# Side-chain replacements in a minibinder against Bacillus subtilis YneB

The target was the resolvase homolog YneB from Bacillus subtilis.

Target sequence: MKALIYARVSTNKEQQETSLKRQEEELTAIAAENGMEVVKVISEKASGYEMDRDGVFELLDEIKNADIDVILVQDETRLGRGNAKIALLHCIYREGVKVYTTAHRGELELSEADSMVLEIVSIVEEYQRKIHNMKIRRGMKRAVKNGFKPQKNLKNQHGNSGKEKIEVPISEIVRLRANKLTFAEIAATLRGFGYDVSKATVHRRFQEYIENEETAE

Starting binder sequence: SDADVNTDEEDAALARRFLRQFPSILEIVAEIVGEFIENARADSEDEDESEDVEELIGAILRIVRRVIARYIRKLAAKLRRVAARVARDQ

Predicted structure:
Amino acid sequence: MKALIYARVSTNKEQQETSLKRQEEELTAIAAENGMEVVKVISEKASGYEMDRDGVFELLDEIKNADIDVILVQDETRLGRGNAKIALLHCIYREGVKVYTTAHRGELELSEADSMVLEIVSIVEEYQRKIHNMKIRRGMKRAVKNGFKPQKNLKNQHGNSGKEKIEVPISEIVRLRANKLTFAEIAATLRGFGYDVSKATVHRRFQEYIENEETAE
Amino acid sequence: SDADVNTDEEDAALARRFLRQFPSILEIVAEIVGEFIENARADSEDEDESEDVEELIGAILRIVRRVIARYIRKLAAKLRRVAARVARDQ
């Protein structure tokens, strides 16, 4: 298990140099207690309210490129405050990296408020990416209508079905319905995610699911 | 015994932190959702795309409201437990 130690103090003083050294020592001990290999130590004096910190850029580069499993910090405020903390935590968790703290002597336990905001950020980012892909797909379709040939060296296939049938898992329809989305909203959401599905098809698939559950009882 | 006392103190601390942070949290959520809406509407070139975008905006707003409601209910439950124990200790 590979770990990265991140230590930060604010730019105002009062034993801040001692605090950085103490953070490193405590976190190194926690890494040893958990059998972790510390592959990087990042220390900095910077405001927790700023995202544009050299230490943050270095940390993000390491988790993306160096197969880091765990980030060790004294507590979550070392990662940042306000929006900077939320943004950094989102980036860390998106890469599948865990956060361990001295305060928890284990994995970070987020406040309910931070957990809520991170969940919302994750959902919004997913929808933003899907909408972006939908707009790219529609742009390609419009270009083909205007004479652009997107695949000029495709092998010919007689009876070219062009079938890119992507089956929507019924679990997705059920999950979205549990959030009280209408079938029109579910269909539009799934189309934004690249599924070629109508409202009528979503409704039919859901009704079949409900009927199968009733007979299975 | 020790678990009960520690849980109530942790619940109260979490509730106080949430209440103290709530206006800032709402501002963060509004900024995130507002930016999403602006980006989703940008560069829409036809009416079918615009209709799908508006439906997706409606969908994400419903989901966001449900997430917020879920966390508010969690905190309300913790606050009721703390209040009940304080009333008994009076």

All structures and effects on binding were computed rather than measured, with each outcome reflecting how a structure prediction model judged the interface.

## Round 1: Phe18Met + Ser44Gln

Phe18Met + Ser44Gln ranked about the same as the starting design, which remained the current lead. In the binder's first helix, Phe18 had rested against target Ala113, whereas the flexible methionine met neighboring Glu112. Binder loop position 44 only grazed target Lys135 as either serine or glutamine.

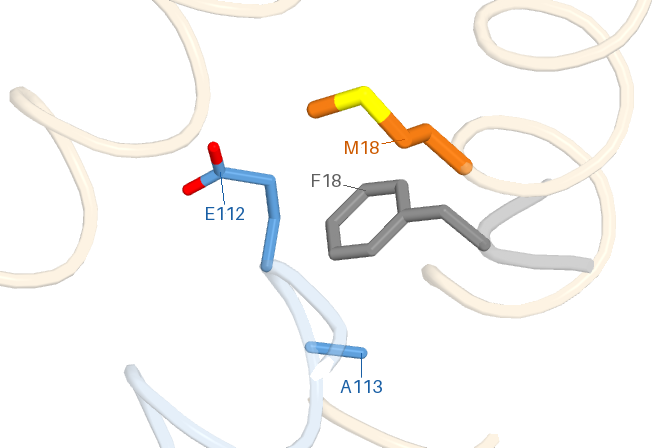
Phe18Met beside target Glu112 and Ala113, with the old side chain gray, the new one orange and target residues blue. Dashes in these pictures mark polar contacts in a single prediction; the discussion ignores those that don't recur across predictions.

## Round 2: Phe36Gln + Lys74His

Computed binding fell sharply with Phe36Gln + Lys74His, and the pair was dropped. Phe36, in the binder's first helix, had lain against target Val124, Tyr127, Gln128 and Ile131, a largely hydrophobic helical surface. Lys74, in the second helix, had formed a salt bridge with target Glu112. The variant could not be placed reliably, so either loss might have been responsible.

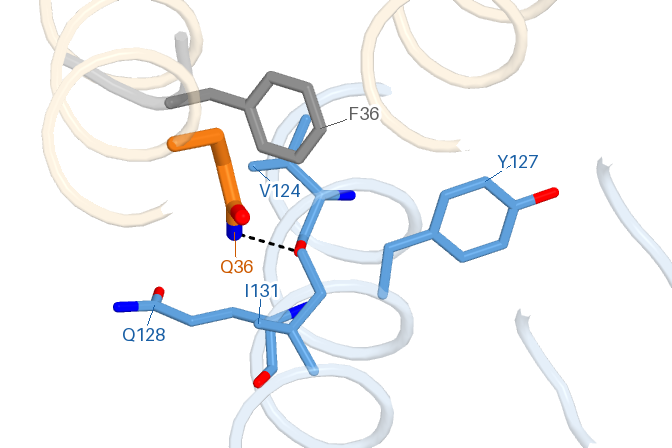
Phe36Gln with target Val124, Tyr127, Gln128 and Ile131.

## Round 3: Ser44Ala + Ala59Glu

Ser44Ala + Ala59Glu ranked better and became the current lead. In the binder's second helix, Ala59 had scarcely reached the target, while the longer glutamate lay against target Tyr127 and hydrogen-bonded to it. Tyrosine suits such a partner, offering both a ring and a hydroxyl. Binder Ala44 made no lasting contact, though the two replacements were not tested separately.

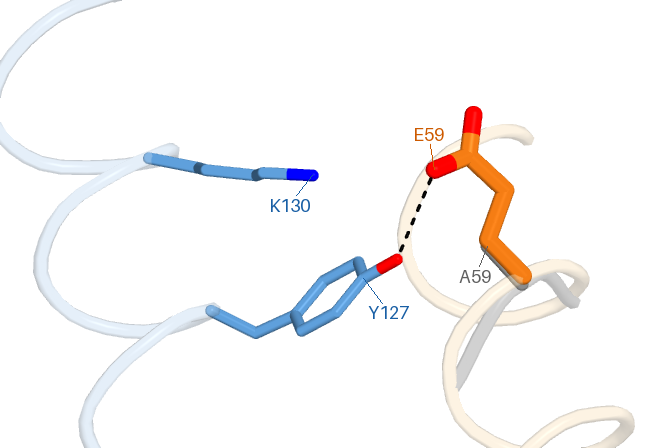
Ala59Glu near target Tyr127 and Lys130, with the old binder overlaid on the new pose.

## Round 4: Ile28Tyr + Glu59Ser

Ile28Tyr + Glu59Ser left computed binding essentially unchanged and was not kept. On the binder's first helix, tyrosine reached target Asn83, Ile86 and Val117, where isoleucine had made only glancing contact. Binder Ser59 kept the hydrogen bond to target Tyr127 and added one to Thr189, suggesting that this position did not require a charge.

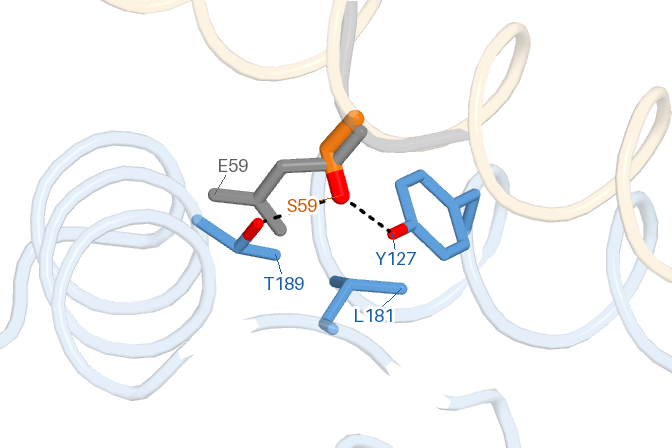
Glu59Ser near target Tyr127, Leu181 and Thr189, with the old binder overlaid on the new pose.

## Round 5: Asp48Glu + Glu59Asp

Asp48Glu + Glu59Asp ranked slightly worse than the current lead. Binder Glu48 gained a salt bridge with target Arg138, but Asp59 lost the hydrogen bond to target Tyr127 while still touching it. Since the smaller serine had made that bond, geometry probably mattered more than length alone.

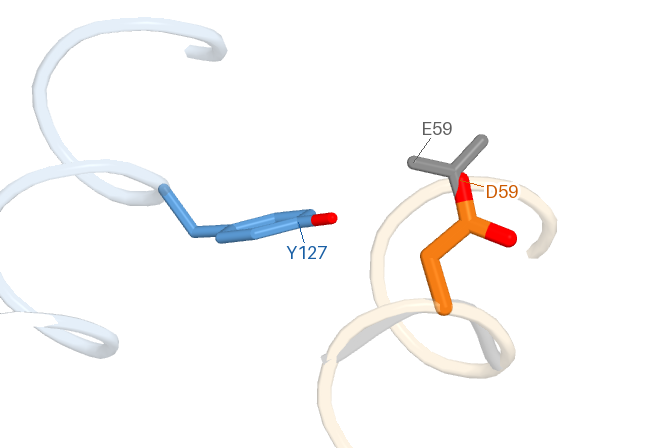
Glu59Asp beside target Tyr127, with the old binder overlaid on the new pose.

## Round 6: Phe36Ser + Glu59Tyr

Phe36Ser + Glu59Tyr was computed to be strongly unfavorable. Both original side chains had touched target Tyr127. Serine removed a broad nonpolar surface, and tyrosine put a bulky ring in place of a flexible acid. No dependable complex emerged to show which mattered more.

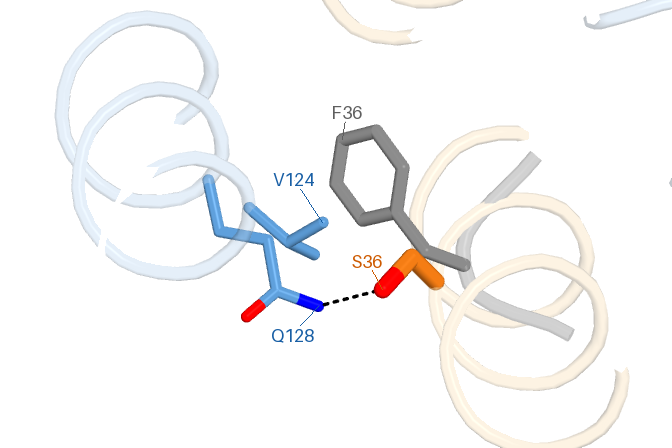
Phe36Ser near target Val124 and Gln128, with the old binder overlaid on the new pose.

## Round 7: Val29Ile + Phe36Leu

With Val29Ile + Phe36Leu, computed binding went down. Binder Ile29 kept valine's contact with target Ile120 and added Met116. Binder Leu36 still met target Val124 and Gln128 but no longer reached Tyr127 or Ile131. Hydrophobic character alone therefore seemed insufficient to replace the span of the phenyl ring.

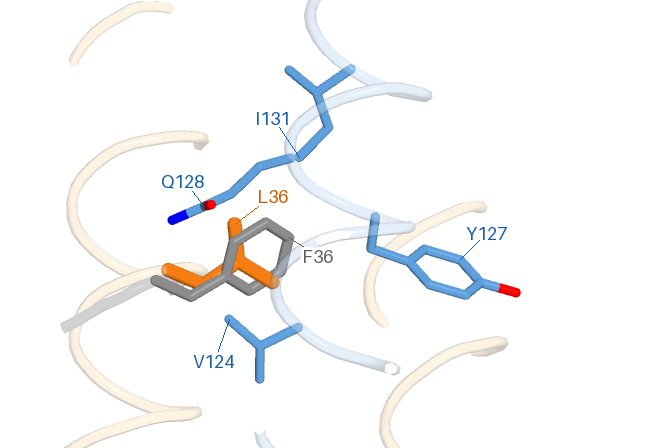
Phe36Leu with target Val124, Tyr127, Gln128 and Ile131.

## Round 8: Gln21Phe + Phe36Asn

Gln21Phe + Phe36Asn ranked far worse. Binder Gln21 had only brushed target Ala113, so the more obvious loss was the Phe36 ring, exchanged for a short polar amide. That remained an inference, as the variant had no trustworthy bound arrangement.

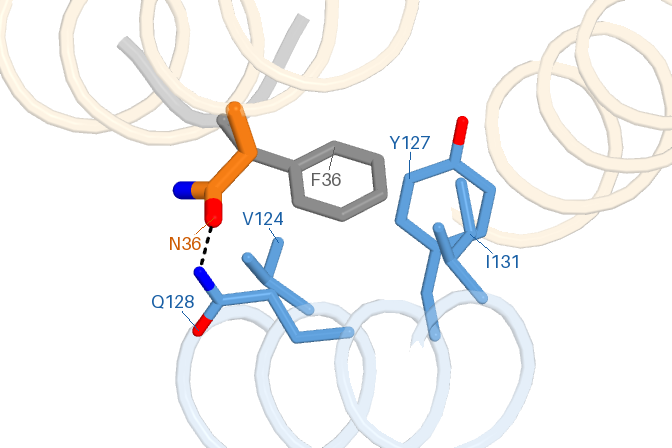
Phe36Asn with target Val124, Tyr127, Gln128 and Ile131.

## Round 9: Leu19Lys + Val67Thr

Leu19Lys + Val67Thr was computed to be roughly neutral, and the current lead stayed. Binder position 19 had no stable target contact before or after. In the second helix, Thr67 preserved valine's contacts with target Glu119 and Ile120, plausibly because the two side chains share a compact, branched shape.

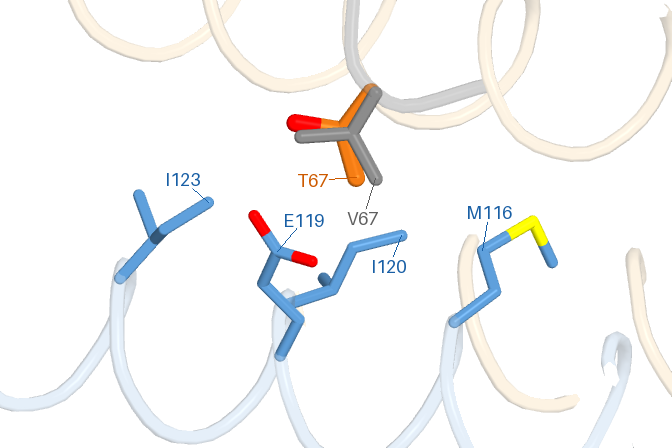
Val67Thr among target Met116, Glu119, Ile120 and Ile123.

## Round 10: Asp8Pro + Ile60Leu

The ranking hardly moved with Asp8Pro + Ile60Leu, and neither was adopted. Proline can disrupt a helix, but binder position 8 lay near the chain's beginning and did not engage the target. In the second helix, leucine covered the same target residues as its isomer isoleucine: Ile123, Val124 and Tyr127.

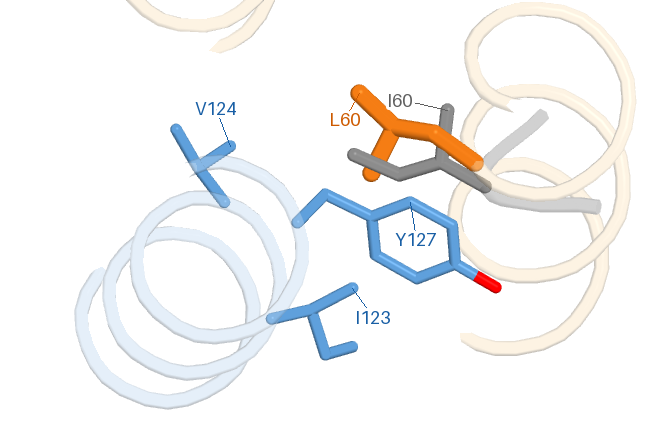
Ile60Leu with target Ile123, Val124 and Tyr127.

## Round 11: Phe36Glu + Asp52Trp

Phe36Glu + Asp52Trp was computed to be unfavorable. Binder Glu36 retained much of the ring's footprint and hydrogen-bonded to target Gln128, but lost Ile131. Binder Trp52 lay against target Lys130 and Met134, giving up aspartate's salt bridge to Arg138. Salt bridges from binder Asp46 and Glu49 also disappeared, so weaker charge pairing may have contributed.

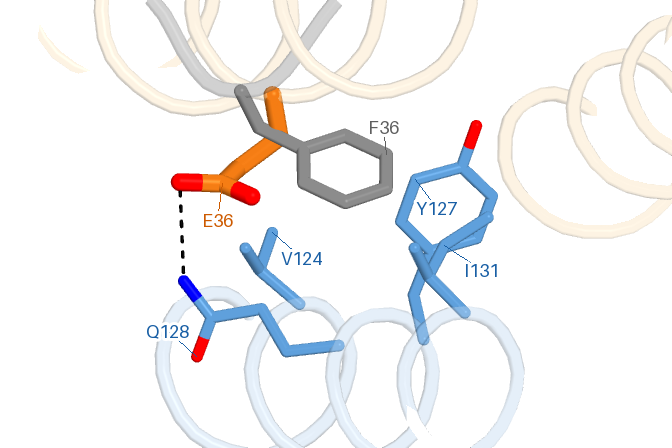
Phe36Glu with target Val124, Tyr127, Gln128 and Ile131.

## Round 12: Val29Met + Phe36Tyr

Computed binding dropped steeply for Val29Met + Phe36Tyr, which yielded no reliable placement. Tyrosine preserved the aromatic ring, but its hydroxyl may have fitted poorly, or methionine may have crowded the spot where valine had met target Ile120. Without new contacts to inspect, the cause stayed unresolved.

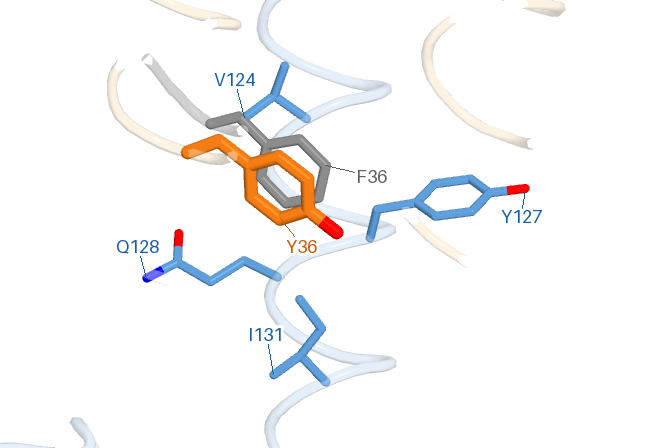
Phe36Tyr with target Val124, Tyr127, Gln128 and Ile131.

## Round 13: Leu75Ala + Lys78Arg

Leu75Ala + Lys78Arg ranked slightly better and was carried forward as the current lead. Late in the binder's second helix, arginine maintained lysine's salt bridge to target Glu112, while neither residue at 75 held a steady contact. Binder Phe18 and Ile25 gained contact with target Met116, but the replaced positions themselves offered no clear explanation.

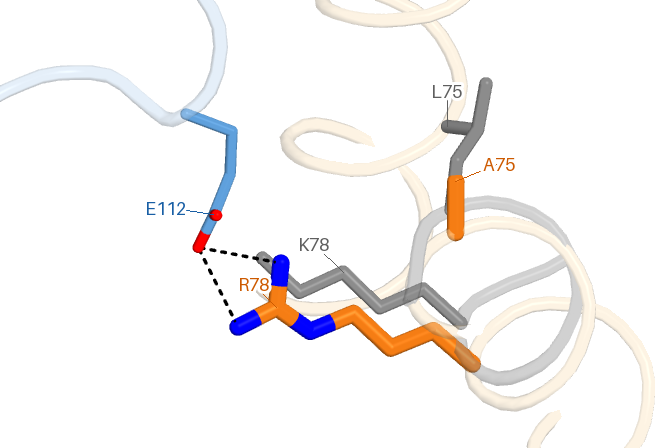
Lys78Arg and Leu75Ala with target Glu112.

## Round 14: Phe18Ala + Leu56Arg

Phe18Ala + Leu56Arg ranked far below the current lead. Alanine gave up the phenyl ring's contacts with target Glu112, Ala113 and Met116. Binder Arg56 still touched target Tyr127 and Ile131 but lost Lys130, and it brought positive charge toward an already basic stretch. Either lost packing or repulsion could have accounted for the decline.

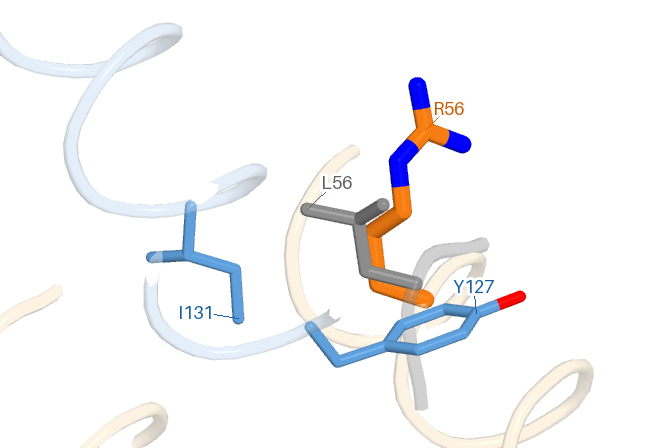
Leu56Arg near target Tyr127 and Ile131, with the old binder overlaid on the new pose.

## Round 15: Phe36Gln + Arg70His

Phe36Gln + Arg70His sent computed binding far down, leaving no credible docked structure. Binder Arg70 had paired with target Glu119, a role that the shorter, mostly neutral histidine would fill poorly. Phe36Gln had now accompanied a large decline with two different partners, which pointed toward the missing ring without isolating it.

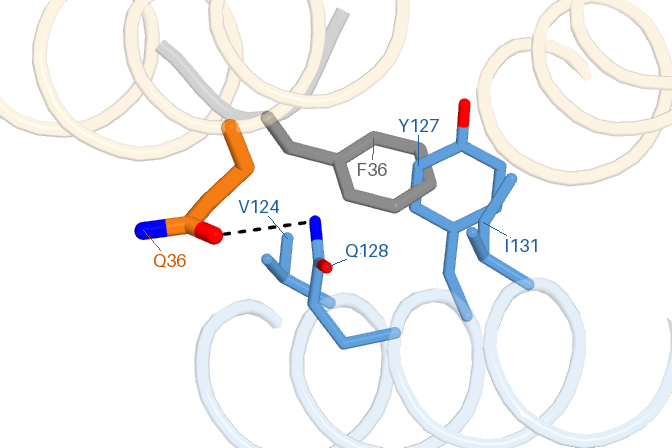
Phe36Gln beside target Val124, Tyr127, Gln128 and Ile131.

## Round 16: Glu31Tyr + Val67Lys

Glu31Tyr + Val67Lys ranked worse. Binder position 31 lost only a faint contact with target Asn83. Binder Lys67 formed a salt bridge with target Glu119 but shifted from Ile120 to Ile123, and binder Phe18 lost its packing. The added charge pair apparently did not compensate for the disturbed nonpolar contacts.

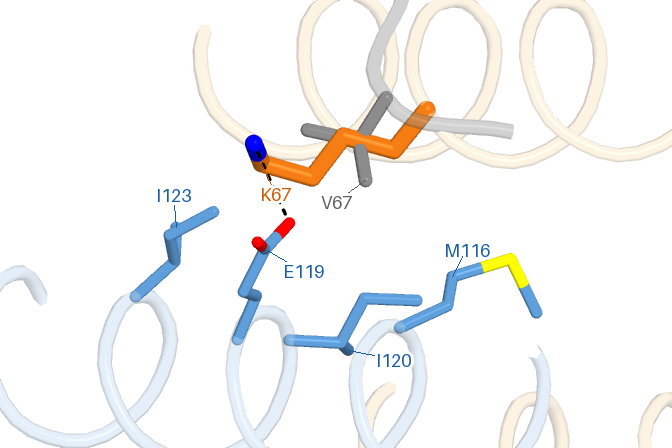
Val67Lys among target Met116, Glu119, Ile120 and Ile123.

## Round 17: Ile60Leu + Lys74Leu

Computed binding held level with Ile60Leu + Lys74Leu, so the current lead was retained. Binder Leu60 again matched isoleucine's contacts. Binder Leu74 touched target Glu112 without lysine's salt bridge, which seemed dispensable here, perhaps because binder Arg78 could pair with the same acid.

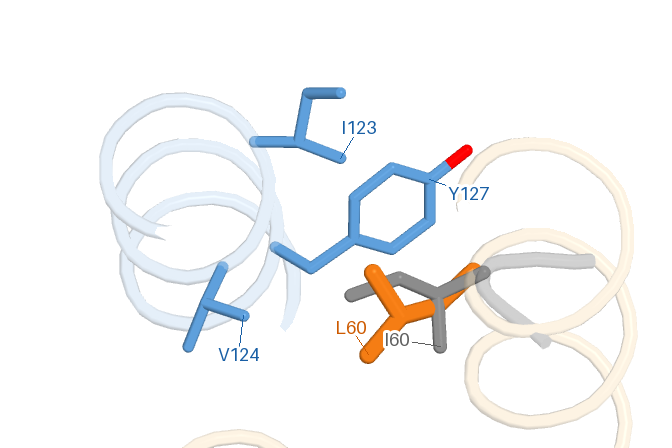
Ile60Leu near target Ile123, Val124 and Tyr127, with the old binder overlaid on the new pose.

## Round 18: Asp52Glu + Ile60Leu

Asp52Glu + Ile60Leu was computed to be slightly favorable and became the current lead. The longer acid at binder position 52 switched its salt bridge from target Arg138 to Arg137 and lay against Met134. Binder Leu60 kept the same partners as isoleucine. Its earlier neutral pairings hinted that Glu52 made the difference, but did not prove it.

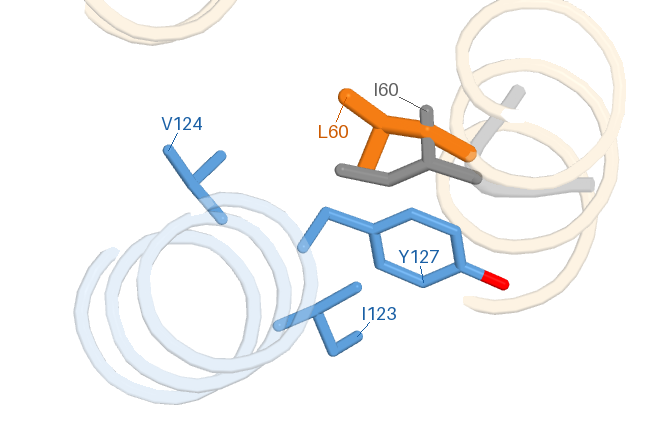
Ile60Leu beside target Ile123, Val124 and Tyr127.

## Round 19: Ile25Ala + Ile28Phe

Computed binding rose slightly with Ile25Ala + Ile28Phe, and both were kept. Alanine loosened binder position 25's contact with target Ala113 and Met116. Binder Phe28 retained target Val117 and extended to Asn83 and Ile86, while binder Phe22 met target Met116 and binder Gln21 hydrogen-bonded to target Ser111. Redistributing bulk may have helped the first helix settle.

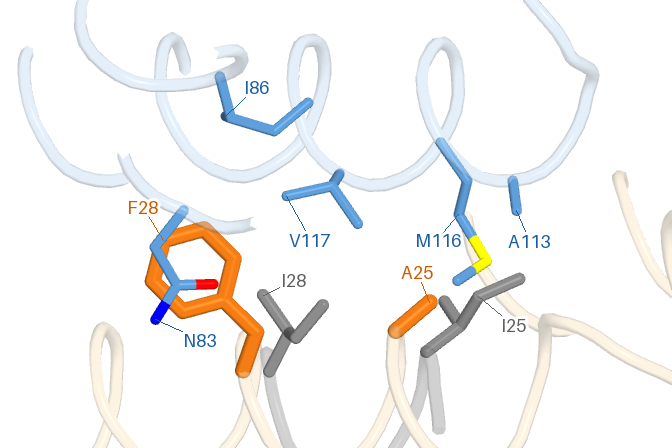
Ile28Phe and Ile25Ala with target Asn83, Ile86, Ala113, Met116 and Val117.

## The final design

The best design overall came from round 19 and carried Ile25Ala + Ile28Phe + Ser44Ala + Asp52Glu + Ala59Glu + Ile60Leu + Leu75Ala + Lys78Arg. It ranked far better than the start, and its interface was predicted with moderate confidence.

Final sequence: SDADVNTDEEDAALARRFLRQFPSALEFVAEIVGEFIENARADAEDEDESEEVEELIGELLRIVRRVIARYIRKAAARLRRVAARVARDQ

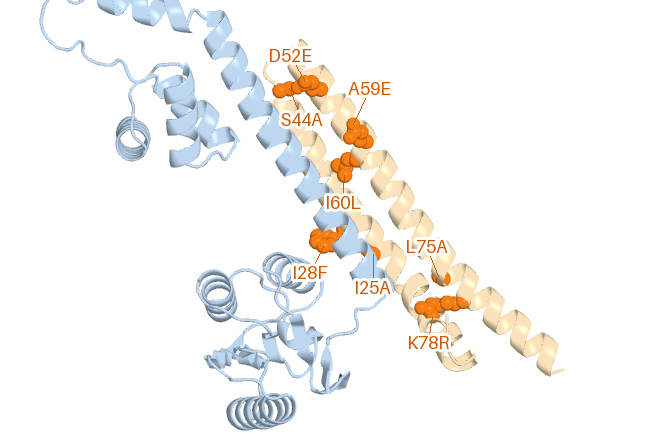
The whole final complex, with the target pale blue, the binder pale orange and side chains that differ from the start as orange spheres.

## What this target wants from a binder

The predictions favored nonpolar coverage of the target helix from Ala113 to Ile131, supplied by binder Phe18, Phe28, Val29, Phe36, Leu56 and either leucine or isoleucine at 60. Phenylalanine at 36 had the strongest support: every variant lacking it ranked worse, although each also carried another replacement. Binder position 67 suited a compact valine or threonine, and 59 a side chain able to hydrogen-bond to target Tyr127, such as glutamate or serine.

Around that core, the favored designs matched charges. Binder acids at 45, 46, 49 and 52 faced the target's basic patch of Lys135, Arg137, Arg138 and Arg142, while binder Arg70 and Arg78 met target Glu119 and Glu112, respectively. The predictions argued against replacing binder Phe36, even with leucine or tyrosine, and more tentatively against trimming Phe18 to alanine or placing long, positively charged side chains at 56 or 67.